The target is a nuclear transport factor 2 family protein from Micrococcales, and the binder is a nanobody; each chain is numbered sequentially from its first residue.

Target sequence: MTTTRTPEEVFAHHGQTLGGEDLEGIISDYADDAILIVQGKVYRGKDGARQVFIQLLSDVPQAQWELETVFADDVLYLGWKATGGGRKVENGVDTFIFADGMIRVQTVVYTVQPA

Starting binder, the first reference: QVQLQESGGGLVQAGGSLRLSCAASERLRGLNVMGWFRQGPGKEREFAAAIIISDGSTYYADSVKGRFTISRDNDKNTVYLQMNSLKPDDTAVYYCAASRILARSFIQLRDFYAYWGQGTQVTVSS

A model of the two together, with the target as the first chain:
Amino acid sequence: MTTTRTPEEVFAHHGQTLGGEDLEGIISDYADDAILIVQGKVYRGKDGARQVFIQLLSDVPQAQWELETVFADDVLYLGWKATGGGRKVENGVDTFIFADGMIRVQTVVYTVQPA
Amino acid sequence: QVQLQESGGGLVQAGGSLRLSCAASERLRGLNVMGWFRQGPGKEREFAAAIIISDGSTYYADSVKGRFTISRDNDKNTVYLQMNSLKPDDTAVYYCAASRILARSFIQLRDFYAYWGQGTQVTVSS
Repeated sequence: MTTTRTPEEVFAHHGQTLGGEDLEGIISDYADDAILIVQGKVYRGKDGARQVFIQLLSDVPQAQWELETVFADDVLYLGWKATGGGRKVENGVDTFIFADGMIRVQTVVYTVQPA
Repeated sequence: QVQLQESGGGLVQAGGSLRLSCAASERLRGLNVMGWFRQGPGKEREFAAAIIISDGSTYYADSVKGRFTISRDNDKNTVYLQMNSLKPDDTAVYYCAASRILARSFIQLRDFYAYWGQGTQVTVSS
């Protein structure tokens, strides 16, 4: 048994904590030196991830999510939709790069619309 | 926070039937997936069945396929697991689980579900 999670295991936990709106659990998957690029703006580390997910959970609170994943080694392409709080996202796209059982890089693009 | 409450467990003879219920604290349509996991003596919690709330699609572990049926009643905010042709190997604590996330490739993974009940014991005697 290894102590290092695979990319798939990290993403499964990310989905669990996102779906439960568990902000501390979400943040726990991010490396201390993580880089998130969201809508062209750079956020760094766990504090950066916190800012990103506070905004996302506010945009679509208690959302229902639909995810499509494509894994290649340490890279994940994620297409996603969300509906919550009278709002929806139909065009979410993320790329993740994992390292050492953590999310090291993530890019995110999405548009919030009325549901 | 979604709260889930299981009921219907008990002692049953091999070959018998039981129906488990899981009542959710909110409308089922606010959740994408509900399912049942079970944990036998000395074993890991394992997938048994799941249902996608929006379209009624169902998924079953090979070990229960053909004997167990998952269903839902949206009006009662309840999901059921009908268990027929029970075997001693079906003895376990059965847990209801739910997720607001629909990711079909992860539907059988315990770690993808955010909400869990306390479990109900099912014992199948020989």

Every structure and every binding effect described here was computed by a model rather than measured, so experiments could tell a different story.

The first variant put aspartate in place of Glu26, in the binder's first binding loop (CDR1), and proline in place of Leu102, in its third (CDR3). According to the prediction, it bound the target far worse than the reference, which therefore stayed as it was. In the reference, Glu26 had no steady contact with the target, while Leu102 formed backbone-to-backbone hydrogen bonds with the target's Trp65 and Leu67 and lay against its Glu66. The model found no trustworthy placement for the variant. Proline's backbone is less able to hydrogen-bond than leucine's, which may have mattered, but the two changes were not separated.

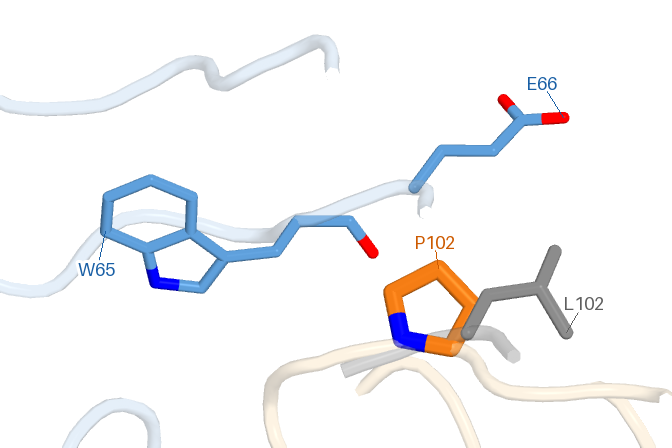
Proline in place of the binder's Leu102, laid onto the earlier design's pose, with the old side chain in gray, the new one in orange and the target's Trp65 and Glu66 in blue. In every panel, a dashed line is a polar contact in that particular model; the text counts only contacts that most of the models share.

Next came aspartate in place of Tyr113 and threonine in place of Ala114, neighbors in CDR3. This variant was predicted to show far weaker binding than the reference, so neither change was kept. The backbone of Tyr113 had hydrogen-bonded to the target's Gln16, and Ala114 had lightly touched Gln16, Gly19 and Gly20. The variant's pose was too uncertain to show what replaced these contacts. Losing the tyrosine ring may have hurt, though the bulkier threonine could share the blame.

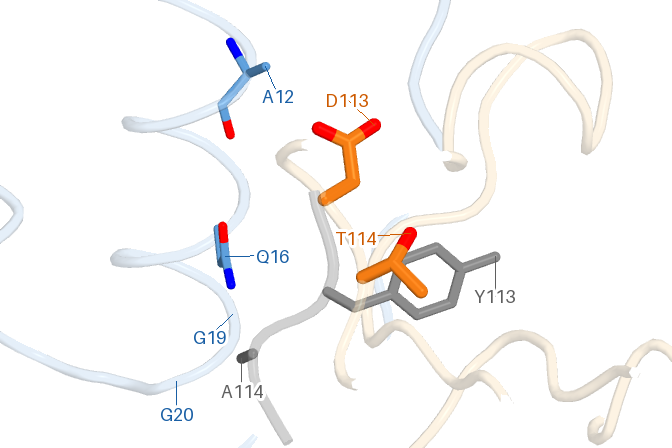
Aspartate in place of the binder's Tyr113 and threonine in place of Ala114, near the target's Ala12, Gln16, Gly19 and Gly20.

The same tyrosine was then changed alone, with lysine in place of Tyr113. As a variant of the reference, this was predicted to be a far weaker binder of the target, and the reference stood. The contact at stake was again the backbone hydrogen bond to the target's Gln16, and again the model could not place the variant reliably. Since that bond does not come from the side chain, the contacts alone do not explain the loss; perhaps a flexible, charged chain is a poor substitute for an aromatic ring here.

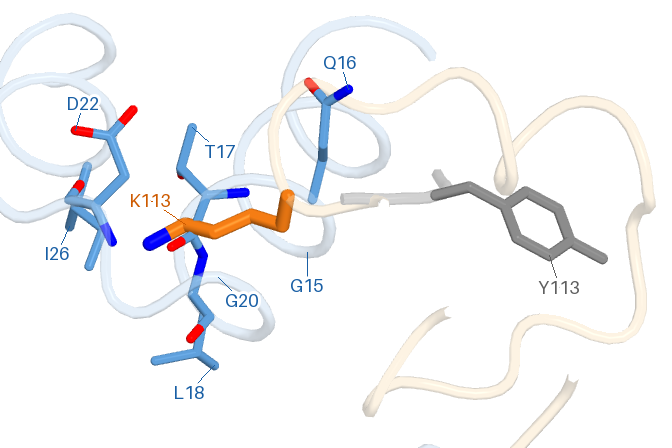
Lysine in place of the binder's Tyr113, laid onto the earlier design's pose, near the target's Gly15, Gln16, Thr17, Leu18, Gly20, Asp22 and Ile26.

The following variant carried phenylalanine in place of Leu31 in CDR1 and tyrosine in place of Asp111 in CDR3. Modeling suggested that, upon this pair of changes, the binder lost a great deal of affinity for the target, and it was set aside. Both original residues made only light contact, Leu31 with the target's Gln64 and Asp111 with its Ala12 and Gln16. No dependable pose emerged for the variant. Both new side chains are larger, so crowding is a possible reason, but either change could be responsible.

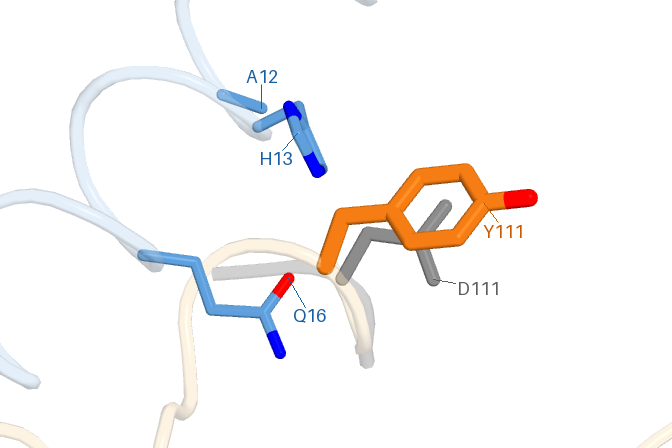
Tyrosine in place of the binder's Asp111, near the target's Ala12, His13 and Gln16.

A single change followed in CDR3: histidine in place of Phe112. According to the prediction, this variant bound the target worse than the reference, which was retained. Phe112 had rested against the target's Ala12 and Gly15, and the model could not say with confidence where the histidine went. Histidine is also aromatic but more polar, so it probably suited this small, largely nonpolar patch less well.

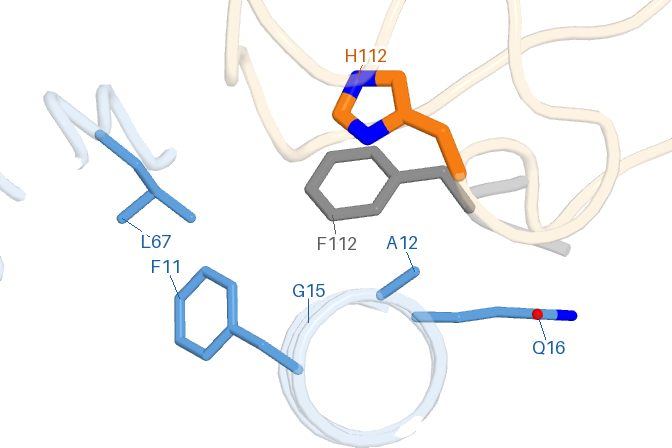
Histidine in place of the binder's Phe112, near the target's Phe11, Ala12, Gly15, Gln16 and Leu67.

Two more CDR3 positions were changed together, with threonine in place of Arg104 and serine in place of Tyr115. The model predicted far weaker binding for this variant than for the reference, so it was not carried forward. Arg104 had no steady contact with the target, whereas the side chain of Tyr115 hydrogen-bonded to the backbone of the target's Gly19. The variant's pose was unreliable. Serine has a hydroxyl too, but it is much shorter and may not have reached Gly19; the part played by Arg104 cannot be separated out.

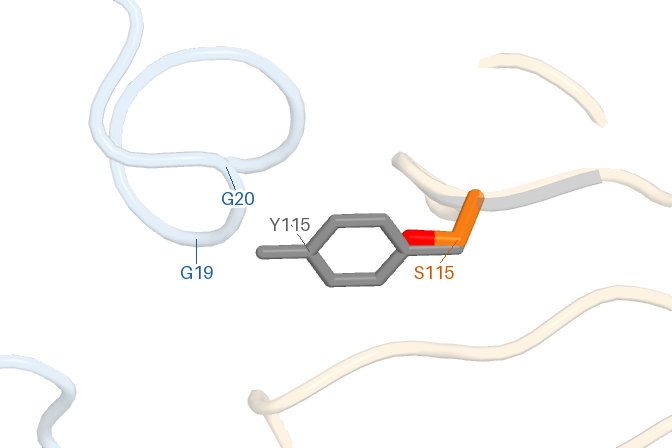
Serine in place of the binder's Tyr115, laid onto the earlier design's pose, near the target's Gly19 and Gly20.

In CDR1, glutamine took the place of Asn32. As a variant of the reference, this was predicted to be a far stronger binder of the target, and it became the new reference. The asparagine side chain had hydrogen-bonded to the target's Gln64 and to the backbone of Trp65, while also lying against Gln64. Glutamine gave up the bond to Gln64 but kept the one to the Trp65 backbone, and now lay against both residues. Its extra length probably let it cover Trp65 while staying polar.

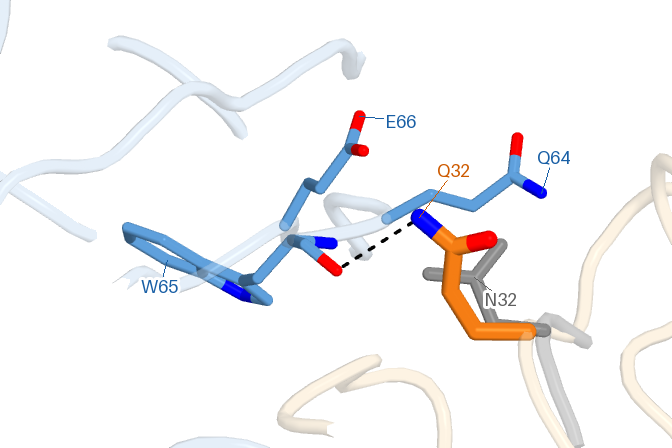
Glutamine in place of the binder's Asn32, near the target's Gln64, Trp65 and Glu66.

On this new reference, isoleucine replaced Phe112 and glycine replaced Tyr115. Modeling suggested that, upon these changes, the binder lost much of its affinity for the target, and the reference was unchanged. Isoleucine still touched the target's Gly15 but no longer Ala12, and glycine, having no side chain to offer, lost the bond to the Gly19 backbone. Contacts elsewhere went too: Arg100 with Gln62, Ile101 with Leu18, and the Asp111 backbone with Gln16. The likeliest reading is that two anchors weakened at once, in unknown proportion.

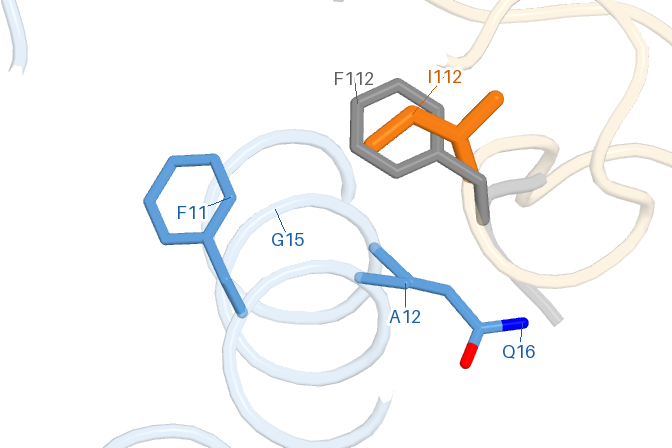
Isoleucine in place of the binder's Phe112, near the target's Phe11, Ala12, Gly15 and Gln16.

Then serine replaced Gly30 in CDR1 and aspartate replaced Ser105 in CDR3. According to the prediction, this variant bound the target better than the reference, so both changes were carried forward. The contacts do not explain why. Residue 30 touched the target's Gln64 only lightly before and after, and at position 105 the hydrogen bond from serine to the target's Thr69 gave way to a light touch from aspartate.

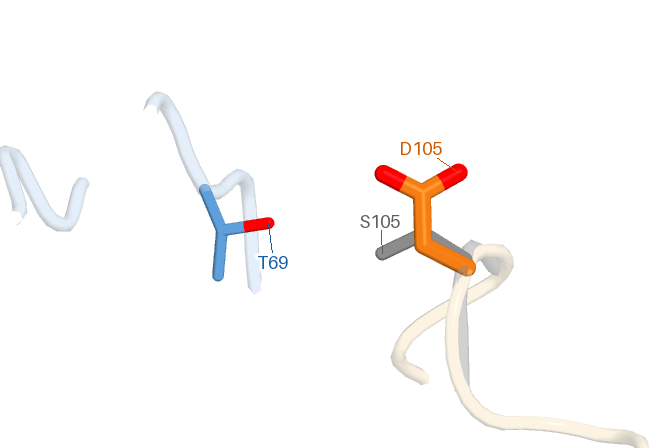
Aspartate in place of the binder's Ser105, near the target's Thr69.

Three CDR3 changes came next: aspartate in place of Leu102, glycine in place of the newly introduced Asp105, and asparagine in place of Tyr113. This variant was expected to show far weaker binding than the reference, and none of the three was kept. The backbone bonds from position 102 to the target's Trp65 and Leu67 survived, as did the one from position 113 to Gln16. Glycine lost the light touch on Thr69, and some contacts from Arg100, Ile101 and Ala114 disappeared. Aspartate at 102 also sat against the target's Glu66, where two negative charges would be expected to repel, one plausible contributor among three changes.

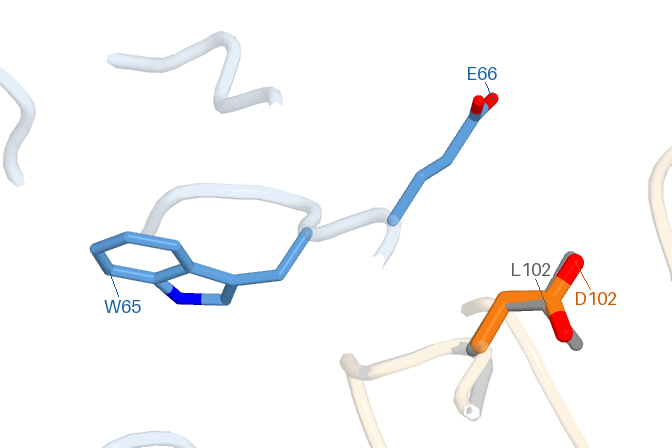
Aspartate in place of the binder's Leu102, near the target's Trp65 and Glu66.

Another triple variant had threonine in place of Leu31, isoleucine in place of Leu102 and asparagine in place of Ala103. As a variant of the reference, it was predicted to be a far weaker binder of the target, so the reference remained. Positions 102 and 103 kept their contacts, and there were even gains: a salt bridge from Arg104 to the target's Glu66 and a hydrogen bond from Asp105 to Thr69. But the CDR1 side frayed, as the backbone bonds of residues 31 and 29 to Gln64 and the Gln32 side chain's bond to the Trp65 backbone were all lost. Those losses may have outweighed the gains, though no one change can be blamed.

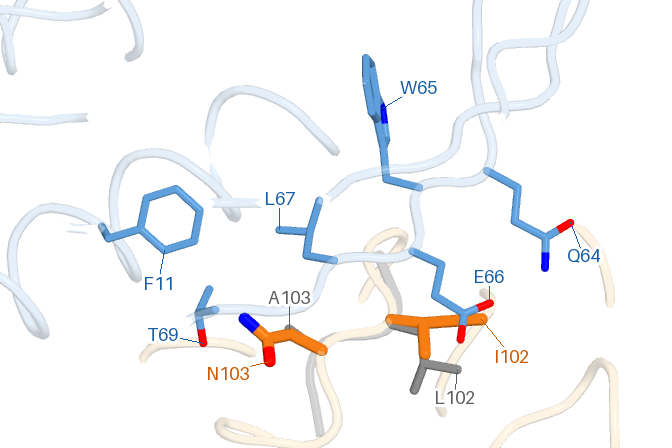
Isoleucine in place of the binder's Leu102 and asparagine in place of Ala103, near the target's Phe11, Gln64, Trp65, Glu66, Leu67 and Thr69.

Near the end of CDR3, tyrosine then took the place of Phe112, asparagine that of Tyr113 and histidine that of Tyr115. Modeling suggested that, upon these changes, the binder lost much of its affinity for the target, and they were dropped. Tyrosine at 112 only grazed the target's Ala12 and Gln16, and histidine at 115 grazed Gly19 without the former hydrogen bond. Asparagine kept the backbone bond to Gln16. Tyrosine's added hydroxyl may fit poorly where phenylalanine had nestled, but the effects remain entangled.

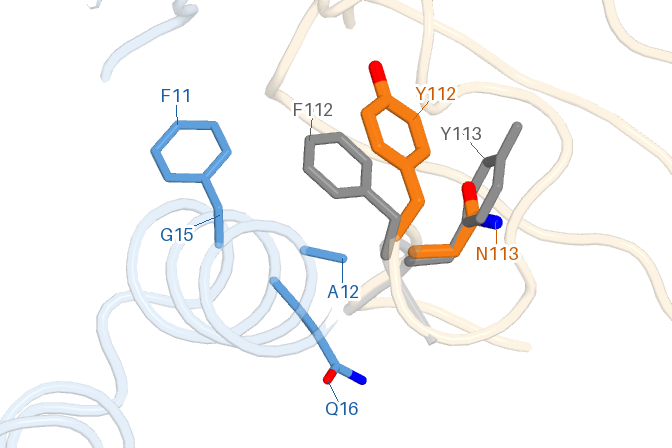
Tyrosine in place of the binder's Phe112 and asparagine in place of Tyr113, near the target's Phe11, Ala12, Gly15 and Gln16.

Tyrosine in place of Phe112 appeared again, this time with serine in place of Ala114. According to the prediction, this variant bound the target worse than the reference, which held its place. The serine side chain gained hydrogen bonds to the backbone of the target's Gln16 and Gly20, yet tyrosine again made only light contact with Ala12 and Gln16. The new polar bonds apparently did not make up for the weaker packing.

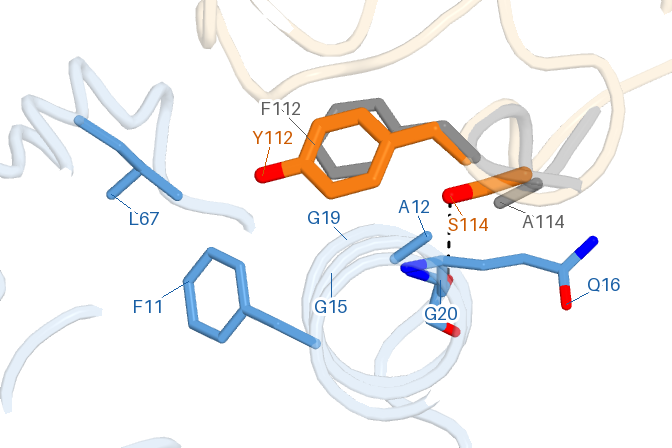
Serine in place of the binder's Ala114 and tyrosine in place of Phe112, near the target's Phe11, Ala12, Gly15, Gln16, Gly19, Gly20 and Leu67.

The next variant had a single change, arginine in place of Tyr115. It was predicted to show weaker binding than the reference, and the tyrosine was kept. The hydrogen bond to the Gly19 backbone was lost, and arginine merely brushed the target's Gly20. Arginine can hydrogen-bond too, so the loss probably reflects its different shape and charge.

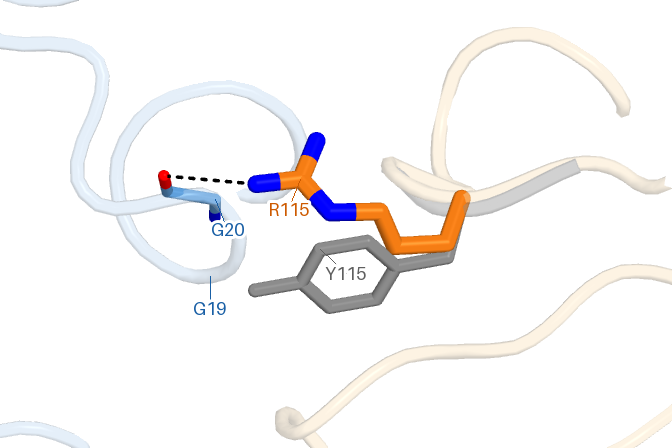
Arginine in place of the binder's Tyr115, near the target's Gly19 and Gly20.

Another variant combined isoleucine in place of Leu28 and serine in place of Arg29, both in CDR1, with valine in place of Leu109 in CDR3. As a variant of the reference, it was predicted to be a stronger binder of the target, and all three changes were kept. The contacts at these positions barely moved: residue 28 still had none that were steady, residue 29 kept its backbone bond to Gln64, and residue 109 still lightly touched Ala12. What appeared was a salt bridge between the binder's Arg104 and the target's Glu66. That pairing of opposite charges may help, but how the three changes brought it about is unclear.

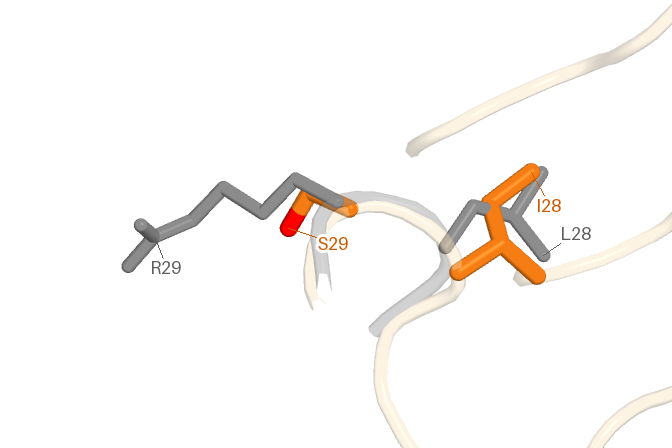
Serine in place of the binder's Arg29 and isoleucine in place of Leu28, with no target residue close enough to be drawn.

This variant was the best overall, predicted to bind far better than the starting design.

Final binder: QVQLQESGGGLVQAGGSLRLSCAASERISSLQVMGWFRQGPGKEREFAAAIIISDGSTYYADSVKGRFTISRDNDKNTVYLQMNSLKPDDTAVYYCAASRILARDFIQVRDFYAYWGQGTQVTVSS

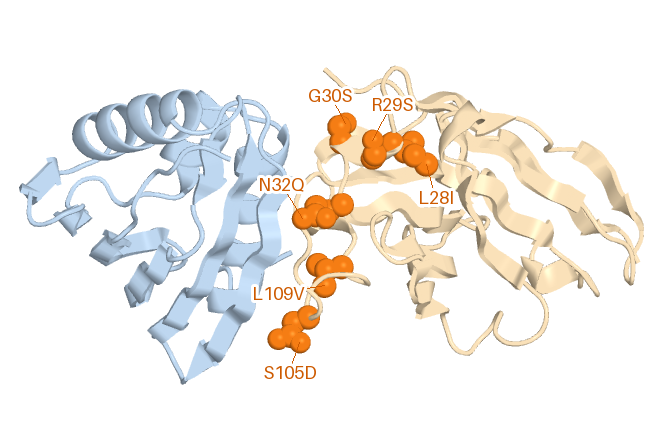
The whole final complex, with the target in pale blue, the binder in pale orange and the side chains that differ from the start as orange spheres.

Taken together, the predictions favor a binder that grips this target with two loops. In CDR1, position 32 wants a polar side chain long enough to cover Trp65 and hydrogen-bond to its backbone; glutamine did this better than asparagine. In CDR3, position 112 wants phenylalanine against Ala12 and Gly15: histidine alone was worse, and isoleucine and tyrosine fared badly in combinations. Position 115 wants tyrosine, whose side chain bonds to the Gly19 backbone; arginine alone was worse, and serine, glycine and histidine appeared only in losing combinations. Position 113 also favors tyrosine, with lysine the clearest warning, even though its recorded bond comes from the backbone.

Leu102 is best left alone, since its backbone pairs with Trp65 and Leu67; proline, aspartate and isoleucine all came in variants predicted to be far worse, though never singly. A positive charge at 104 can meet Glu66, but that salt bridge also appeared in a losing variant, so it is no guarantee. Ile101 and Phe106, which pack against nonpolar parts of the target, were never changed, so their importance is inferred only from their contacts. Above all, the predictions caution against giving up a well-packed aromatic residue in CDR3, even when a few polar bonds are gained in return.